The target is an HTH MarR-type domain-containing protein from Streptomycetaceae.

Target sequence: MGGVPEAHTGWTFLTNHARVLATIAEDHTVRIRDIAAHCRLTERSVQNIISDLERDGYLTHTREGRSNIYRVAPDRSLRHPADQQSTVSDLLSLLAQHDSMRPEHP

Starting nanobody, numbered sequentially along the chain: QVQLVESGGGLVQAGGSLRLSCAASGRNFSRYVFAWFRQAPGKEREFVAAVFRGGGTLYADSVKGRFTISRDNAKNTVFLQMNSLKPEDTAVYYCAASRVYYEGGNFRPSVYWGQGTQVTVSS

Modelled complex:
């Protein structure tokens, strides 16, 4: 007994976490239902991902009525040990390249 | 605005090496993330390697240990050193550049692609 939970070492390149973060980065007032539709996830999954991103310091929010207003931390270093030379902004930039492949090929 | 021109493609025997170059024109080279993608006949374009603004790199599993991406910010050029080439590496190789801008609380992407250079690896 008494083990510390294993460190989260690889979430940065999980498709869903990165896609949710990028969606929020592009629209800091986006609603959870719209994130879920865009990413093809359930709203519950999106809420869990947002919680993970906030726990790790990539994202914060304030609540205004029934709406969330998000703030992305673009200079936050990615926590994966192999990615210490990269930031949230680097990840968002790379993901934009992947997304642009889809609009260019109908 | 950024324009990207790839060069260095060609025909090479399996086991051989090629070095691709991507010359970038325009301002702010150091602010871009660069990557190489490739597209083989009948396949979707796929990620090969990326180099981040601080020099960190990322590779597709299929090329790790064989390919090395690098950037020279003084010469506005990105390279892909391809060693131990296999016929499966045959494709058109594309250079991509991107950055995100902050605007009105939102991050907006800007993405540019080169026209590609053919790499053919014969058995």
């Amino acid at each position: 007994m008494g083990g510390v939970p294993e460190a989260h070492t690889g979430w940065t390149f999980l498709t869903n976490h990165a896609r949710v973060l990028a969606t929020i980065a592009e629209d800091h007032t986006v609603r959870i239902r719209d994130i879920a539709a865009h990413c093809r996830l359930t709203e519950r999954s999106v809420q869990n991902i947002i919680s993970d991103l906030e726990r790790d310091g990539y994202l914060t929010h304030t609540r205004e009525g029934r709406s969330n207003i998000y703030r992305v931390a673009p200079d936050r270093s990615l926590r994966h040990p192999a990615d210490q030379q990269s930031t949230v902004s680097d990840l968002l930039s790379l993901l934009a390249q992947h997304d642009s492949m889809r609009p260019e090929h109908p | 605005q950024v324009q990207l021109v790839e060069s260095g493609g060609g025909l090479v025997q399996a086991g051989g090496s090629l070095r691709l170059s991507c010359a970038a024109s325009g301002r702010n080279f150091s602010r871009y993330v660069f990557a190489w993608f490739r597209q083989a006949p009948g396949k979707e374009r796929e990620f090969v390697a990326a180099v981040f603004r601080g020099g960190g790199t990322l590779y597709a599993d299929s090329v790790k240990g064989r390919f090395t991406i690098s950037r020279d910010n003084a010469k506005n050029t990105v390279f892909l050193q391809m060693n131990s080439l296999k016929p499966e590496d045959t494709a058109v190789y594309y250079c991509a550049a991107s950055r995100v801008y902050y605007e009105g609380g939102n991050f907006r992407p800007s993405v540019y692609w080169g026209q590609g250079t053919q790499v053919t690896v014969s058995s």

All structures and binding effects here are model predictions, so experiments might show something different.

Mutant 1 puts tyrosine in place of Arg108 and isoleucine in place of Val111, both in the nanobody's CDR3. It is expected to be a far weaker binder than the starting design, which remains the reference. Arg108 hydrogen-bonds to the backbone of target Glu26, and Val111 rests on target Ala96, Gln97 and Ser100. The mutant has no reliable pose, so its contacts are unknown.

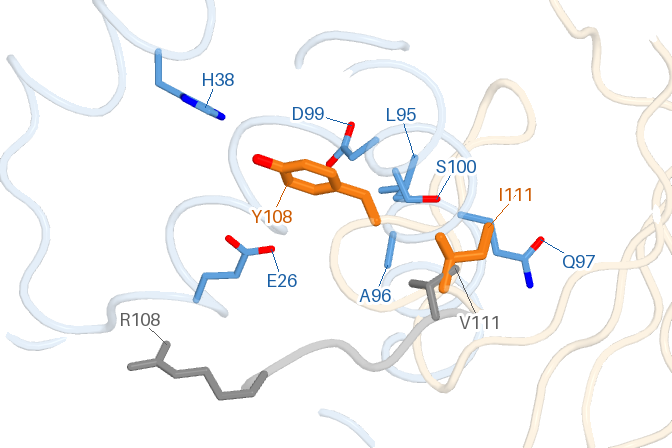
Tyr108 and Ile111 overlaid on the reference pose near target Glu26 and Gln97, with old side chains gray, new ones orange and the target blue. Only one of the repeated predictions is pictured each time, with dashes for its possible hydrogen bonds; the text goes by what most predictions agree on, which may be fewer bonds.

Mutant 2 has valine in place of Phe52 and tyrosine in place of Leu58 in CDR2, plus phenylalanine in place of Pro109 in CDR3. Expected binding is about unchanged, so the reference stays. Tyr58 adds hydrogen bonds to target Asp83 and Ser86, and Phe109 covers more surface than proline. Losses may offset this: position 52 leaves target Leu94, and binder Val100 leaves target Leu92.

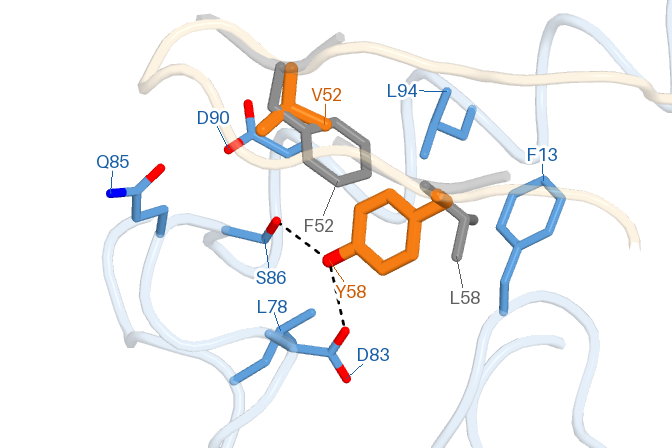
Val52 and Tyr58 near target Asp83, Ser86, Asp90 and Leu94.

With threonine in place of Ala35 (CDR1), histidine in place of Gly55 (CDR2) and proline in place of Val111, mutant 3 is expected to be a much weaker binder. No convincing pose emerges. The first two positions only graze the target, while proline removes a backbone NH and may distort the contact with target Ala96, Gln97 and Ser100.

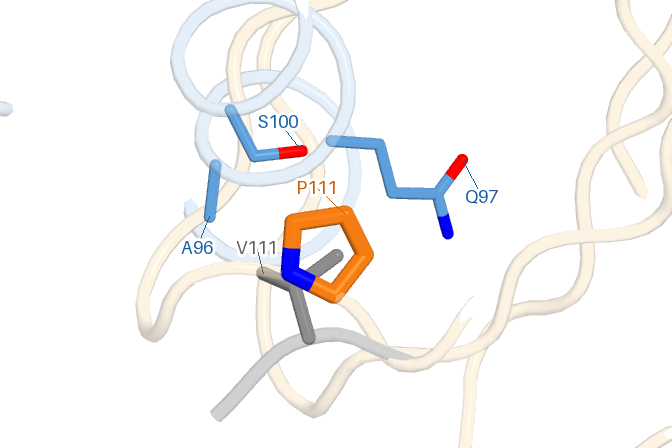
Pro111 overlaid on the reference pose near target Ala96, Gln97 and Ser100.

Mutant 4 alters CDR2, with tyrosine in place of Arg53 and aspartate in place of both Gly55 and Leu58. A far weaker binder is expected, and its placement is uncertain. Arg53 hydrogen-bonds to target Thr87 and forms a salt bridge with target Asp90. Removing that positive charge while adding two negative ones probably suits this acidic patch poorly.

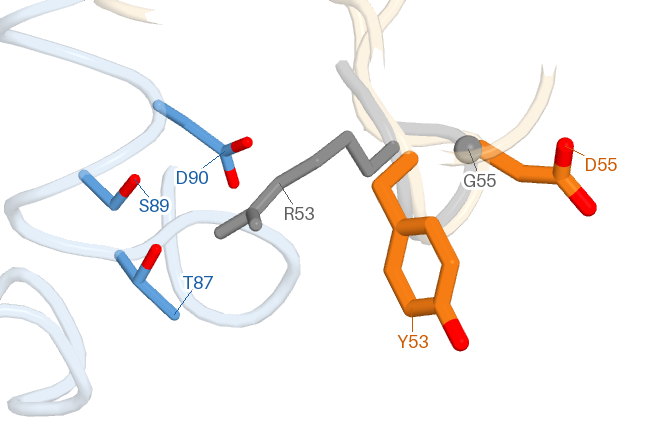
Tyr53 and Asp55 overlaid on the reference pose near target Thr87 and Asp90.

Mutant 5 combines valine in place of Phe52, tyrosine in place of Leu58 and, in CDR3, tyrosine in place of Phe107. It is expected to be a stronger binder and becomes the reference. Where leucine only brushed target Leu94, Tyr58 reaches target Gly10, Trp11 and Asp83 and hydrogen-bonds to target Ser86. Tyr107 keeps phenylalanine's contacts with target Ala25, Val72 and Pro74. The same CDR2 edits appear in mutant 2, so the contacts do not fully explain the gain.

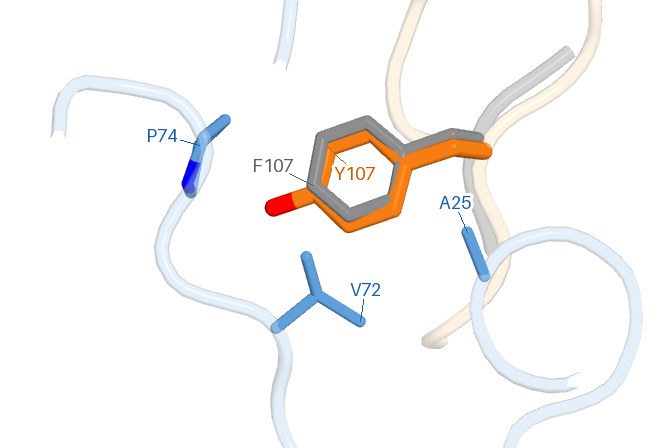
Tyr107 beside target Ala25, Val72 and Pro74.

In mutant 6, CDR3 takes tyrosine in place of Asn106 and threonine in place of Pro109. This is expected to be a much weaker binder, with no dependable pose. Asn106 hydrogen-bonds to both the backbone and side chain of target His28, a pairing that a bulky ring is unlikely to reproduce. Threonine may also loosen the loop where proline meets target Ala96.

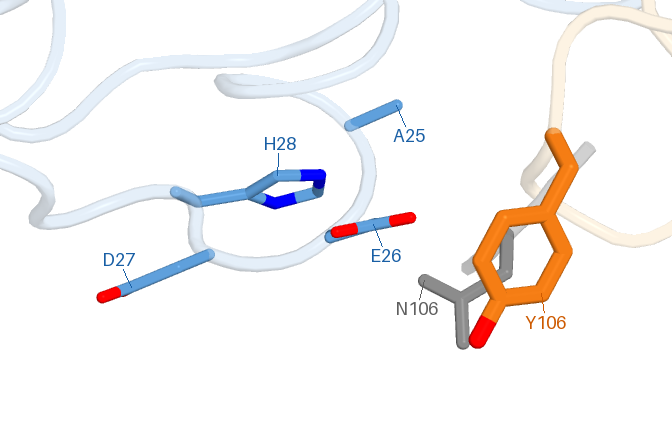
Tyr106 near target Glu26, Asp27 and His28.

Leucine in place of Ser98 and valine in place of Gly104, both in CDR3, make mutant 7 a far weaker expected binder. The model cannot settle on a pose. Ser98 hydrogen-bonds to target Gln97 and the backbone of target Ser93, and leucine has no hydroxyl to offer. Gly104 hardly meets the target.

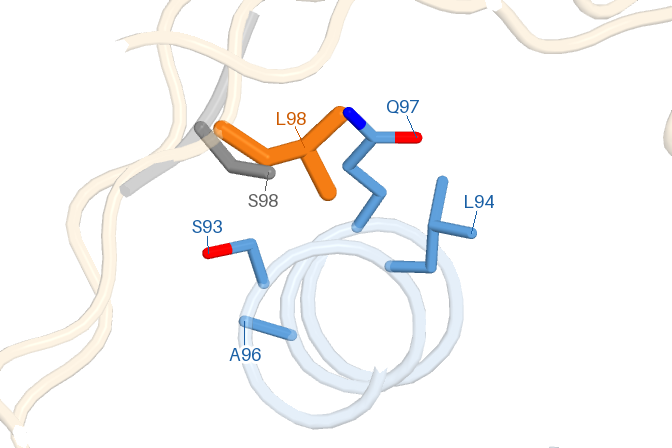
Leu98 overlaid on the reference pose near target Ser93 and Gln97.

Mutant 8 carries lysine in place of Val33 (CDR1), asparagine in place of Val52 and leucine in place of Gly104. It is expected to be a much weaker binder and lacks a credible pose. Val33 lies against target Asp90, Ser93 and Leu94, and Val52 against target Ser86 and Asp90. Burying charged or polar groups there may be costly.

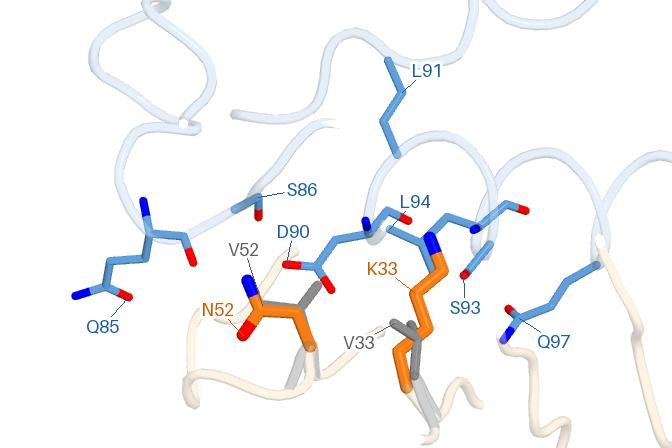
Lys33 and Asn52 overlaid on the reference pose near target Ser86, Asp90 and Leu94.

Mutant 9 has proline in place of Ala50 (CDR2), tryptophan in place of Ser98 and leucine in place of Tyr107. The expectation is a far weaker binder, with no clear pose. Tryptophan probably cannot fit serine's space against target Ser93 and Gln97. The other edits could disturb a nanobody strand and remove the ring lying on target Pro74.

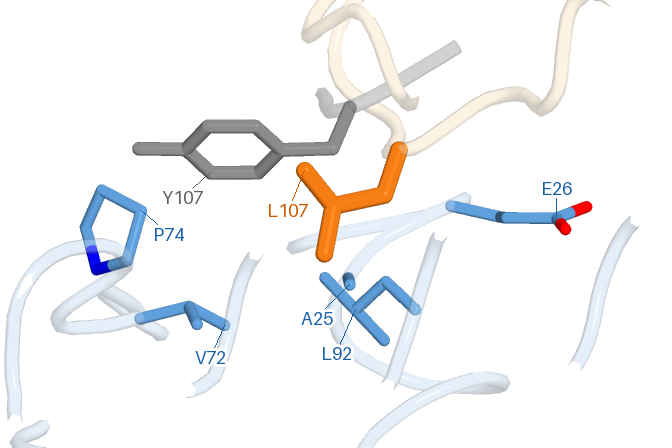
Leu107 overlaid on the reference pose near target Ala25, Val72 and Pro74.

Mutant 10 places methionine in place of Val100 and phenylalanine in place of Pro109, both in CDR3. A stronger binder is expected, and both edits join the reference. Met100 keeps valine's contacts and extends to target Pro74. Proline touched only target Ala96, whereas Phe109 also covers target Glu26, Leu92 and Ser93. Binder Arg108 regains its bond to target Glu26, lost in mutant 5. Fuller hydrophobic packing plausibly helps, though neither edit is tested alone.

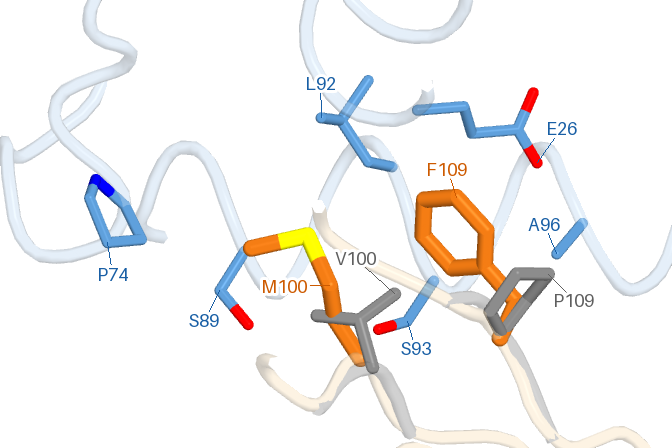
Met100 and Phe109 among target Glu26, Pro74, Leu92 and Ala96.

With alanine in place of Gly54 (CDR2) and aspartate in place of Gly104, mutant 11 is expected to be a stronger binder. It becomes the reference. Ala54, like glycine, only skims target Gln85, and Asp104 gains just a faint contact with target His28. These contacts do not explain the result, though replacing glycines might steady the loops.

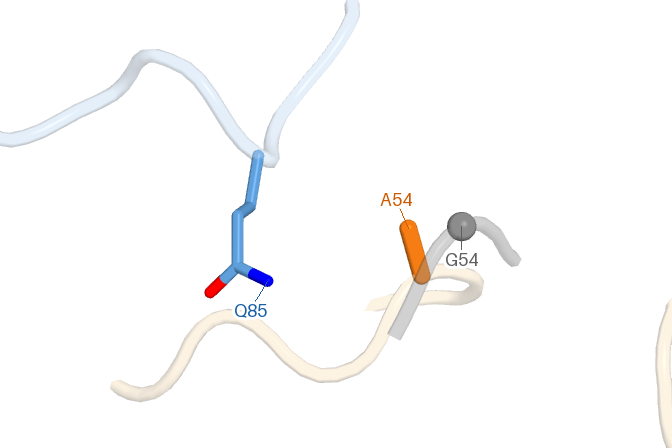
Ala54 near target Gln85.

Mutant 12 brings isoleucine in place of Arg53, leucine in place of Gly56 (CDR2) and lysine in place of Ala97 (CDR3). It is expected to be a far weaker binder, and no trustworthy pose is found. As in mutant 4, the salt bridge to target Asp90 cannot form. The other edits add bulk where contact was slight.

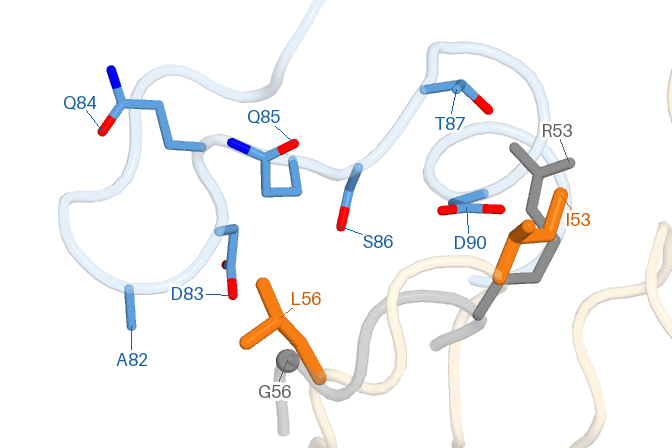
Ile53 and Leu56 near target Gln85, Thr87 and Asp90.

For mutant 13, with glycine in place of Ser98 and phenylalanine in place of Tyr107, a much weaker binder is expected. Its pose is unresolved. The starting design accommodates Phe107, so suspicion falls on position 98. Glycine cannot crowd the site, which suggests that serine's hydrogen bonds matter as well as its size.

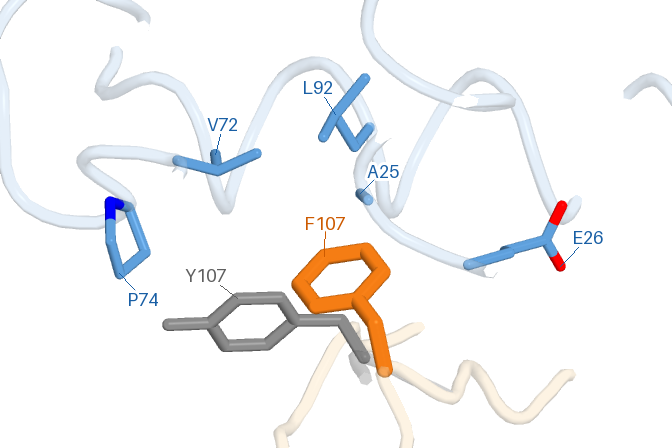
Phe107 overlaid on the reference pose near target Ala25 and Pro74.

Mutant 14 pairs lysine in place of Ser98 with phenylalanine in place of Tyr107. It too is expected to be a far weaker binder, without a reliable pose. Lysine can donate hydrogen bonds but is probably too long to replace serine against target Ser93 and Gln97.

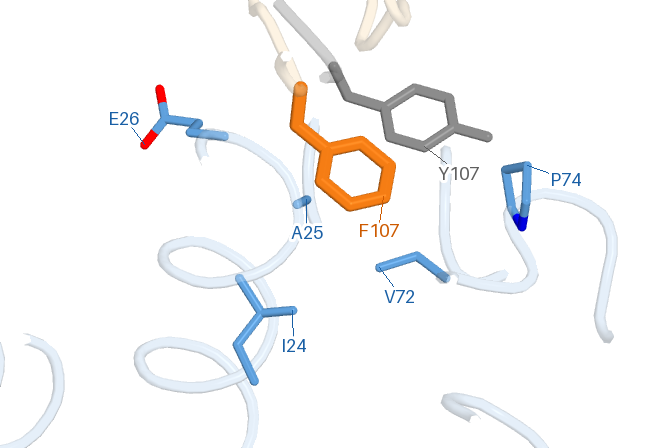
Phe107 overlaid on the reference pose near target Ile24, Ala25 and Pro74.

Mutant 15 has lysine in place of Gly55, proline in place of Ser98 and histidine in place of Tyr107. The expected result is a much weaker binder that the model cannot place. Serine's hydroxyl is again missing, and histidine offers target Pro74 a smaller, more polar ring. Any of the three edits could contribute.

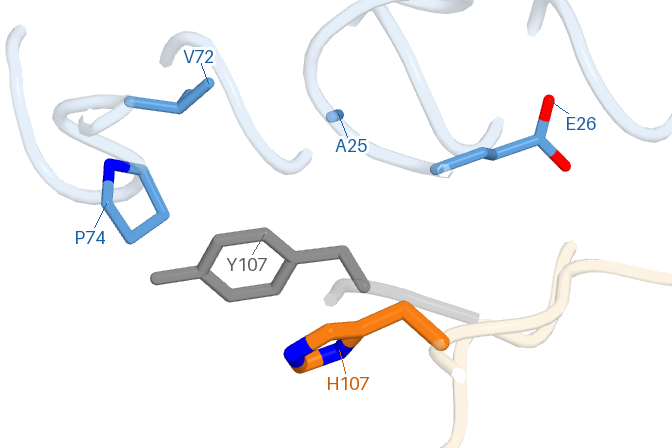
His107 overlaid on the reference pose near target Ala25 and Pro74.

Mutant 16 puts arginine in place of both Tyr59 (CDR2) and Asn106. It is expected to be a weaker binder, so the reference stands. Position 59 makes no lasting contact either way. Arg106 still touches target Glu26 but loses target Asp27 and both bonds to target His28, while binder Arg108 loses its bond to target Glu26. A new backbone bond from binder Gly56 to target Gln85 apparently does not compensate.

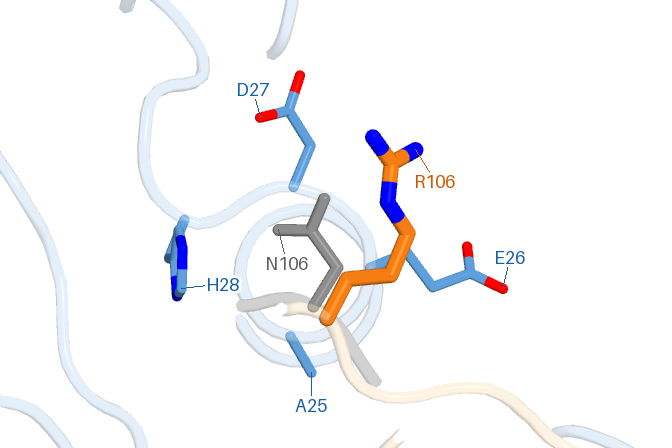
Arg106 near target Glu26, Asp27 and His28.

The best design is mutant 11, which also carries the edits of mutants 5 and 10. It is expected to be a far stronger binder than the start, and its modelled interface is confident.

Final sequence: QVQLVESGGGLVQAGGSLRLSCAASGRNFSRYVFAWFRQAPGKEREFVAAVVRAGGTYYADSVKGRFTISRDNAKNTVFLQMNSLKPEDTAVYYCAASRMYYEDGNYRFSVYWGQGTQVTVSS

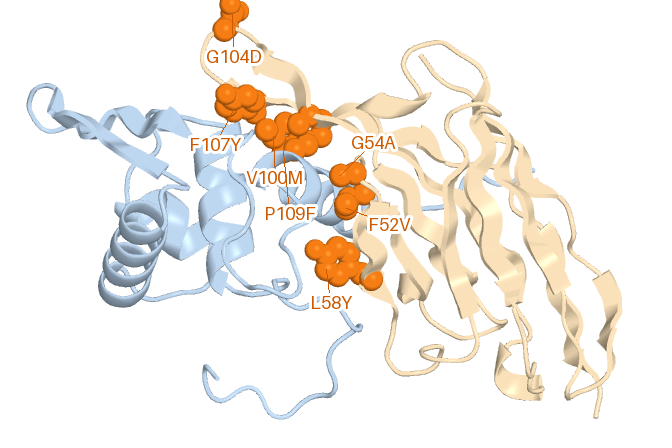
The final complex, with the target pale blue, the nanobody pale orange and changed side chains as orange spheres.

The predictions favor a binder that covers the target's helix from Ser89 to Ser100 and the loops nearby, although every edit was tested alongside others. Three polar residues appear to anchor it: Ser98 at target Ser93 and Gln97, Arg53 at target Thr87 and Asp90, and Asn106 at target His28. Around them, the favored packing uses compact valines at 33, 52 and 111, methionine at 100 and aromatic rings at 107 and 109, with Tyr58 bonding to target Asp83 and Ser86. Framework Phe37, Arg45, Phe47 and Trp113 cover the stretch from target Gln97 to Met101. The predictions argue against replacing the polar anchors, burying charge at 33, or adding negative charge to CDR2 near the target's aspartates.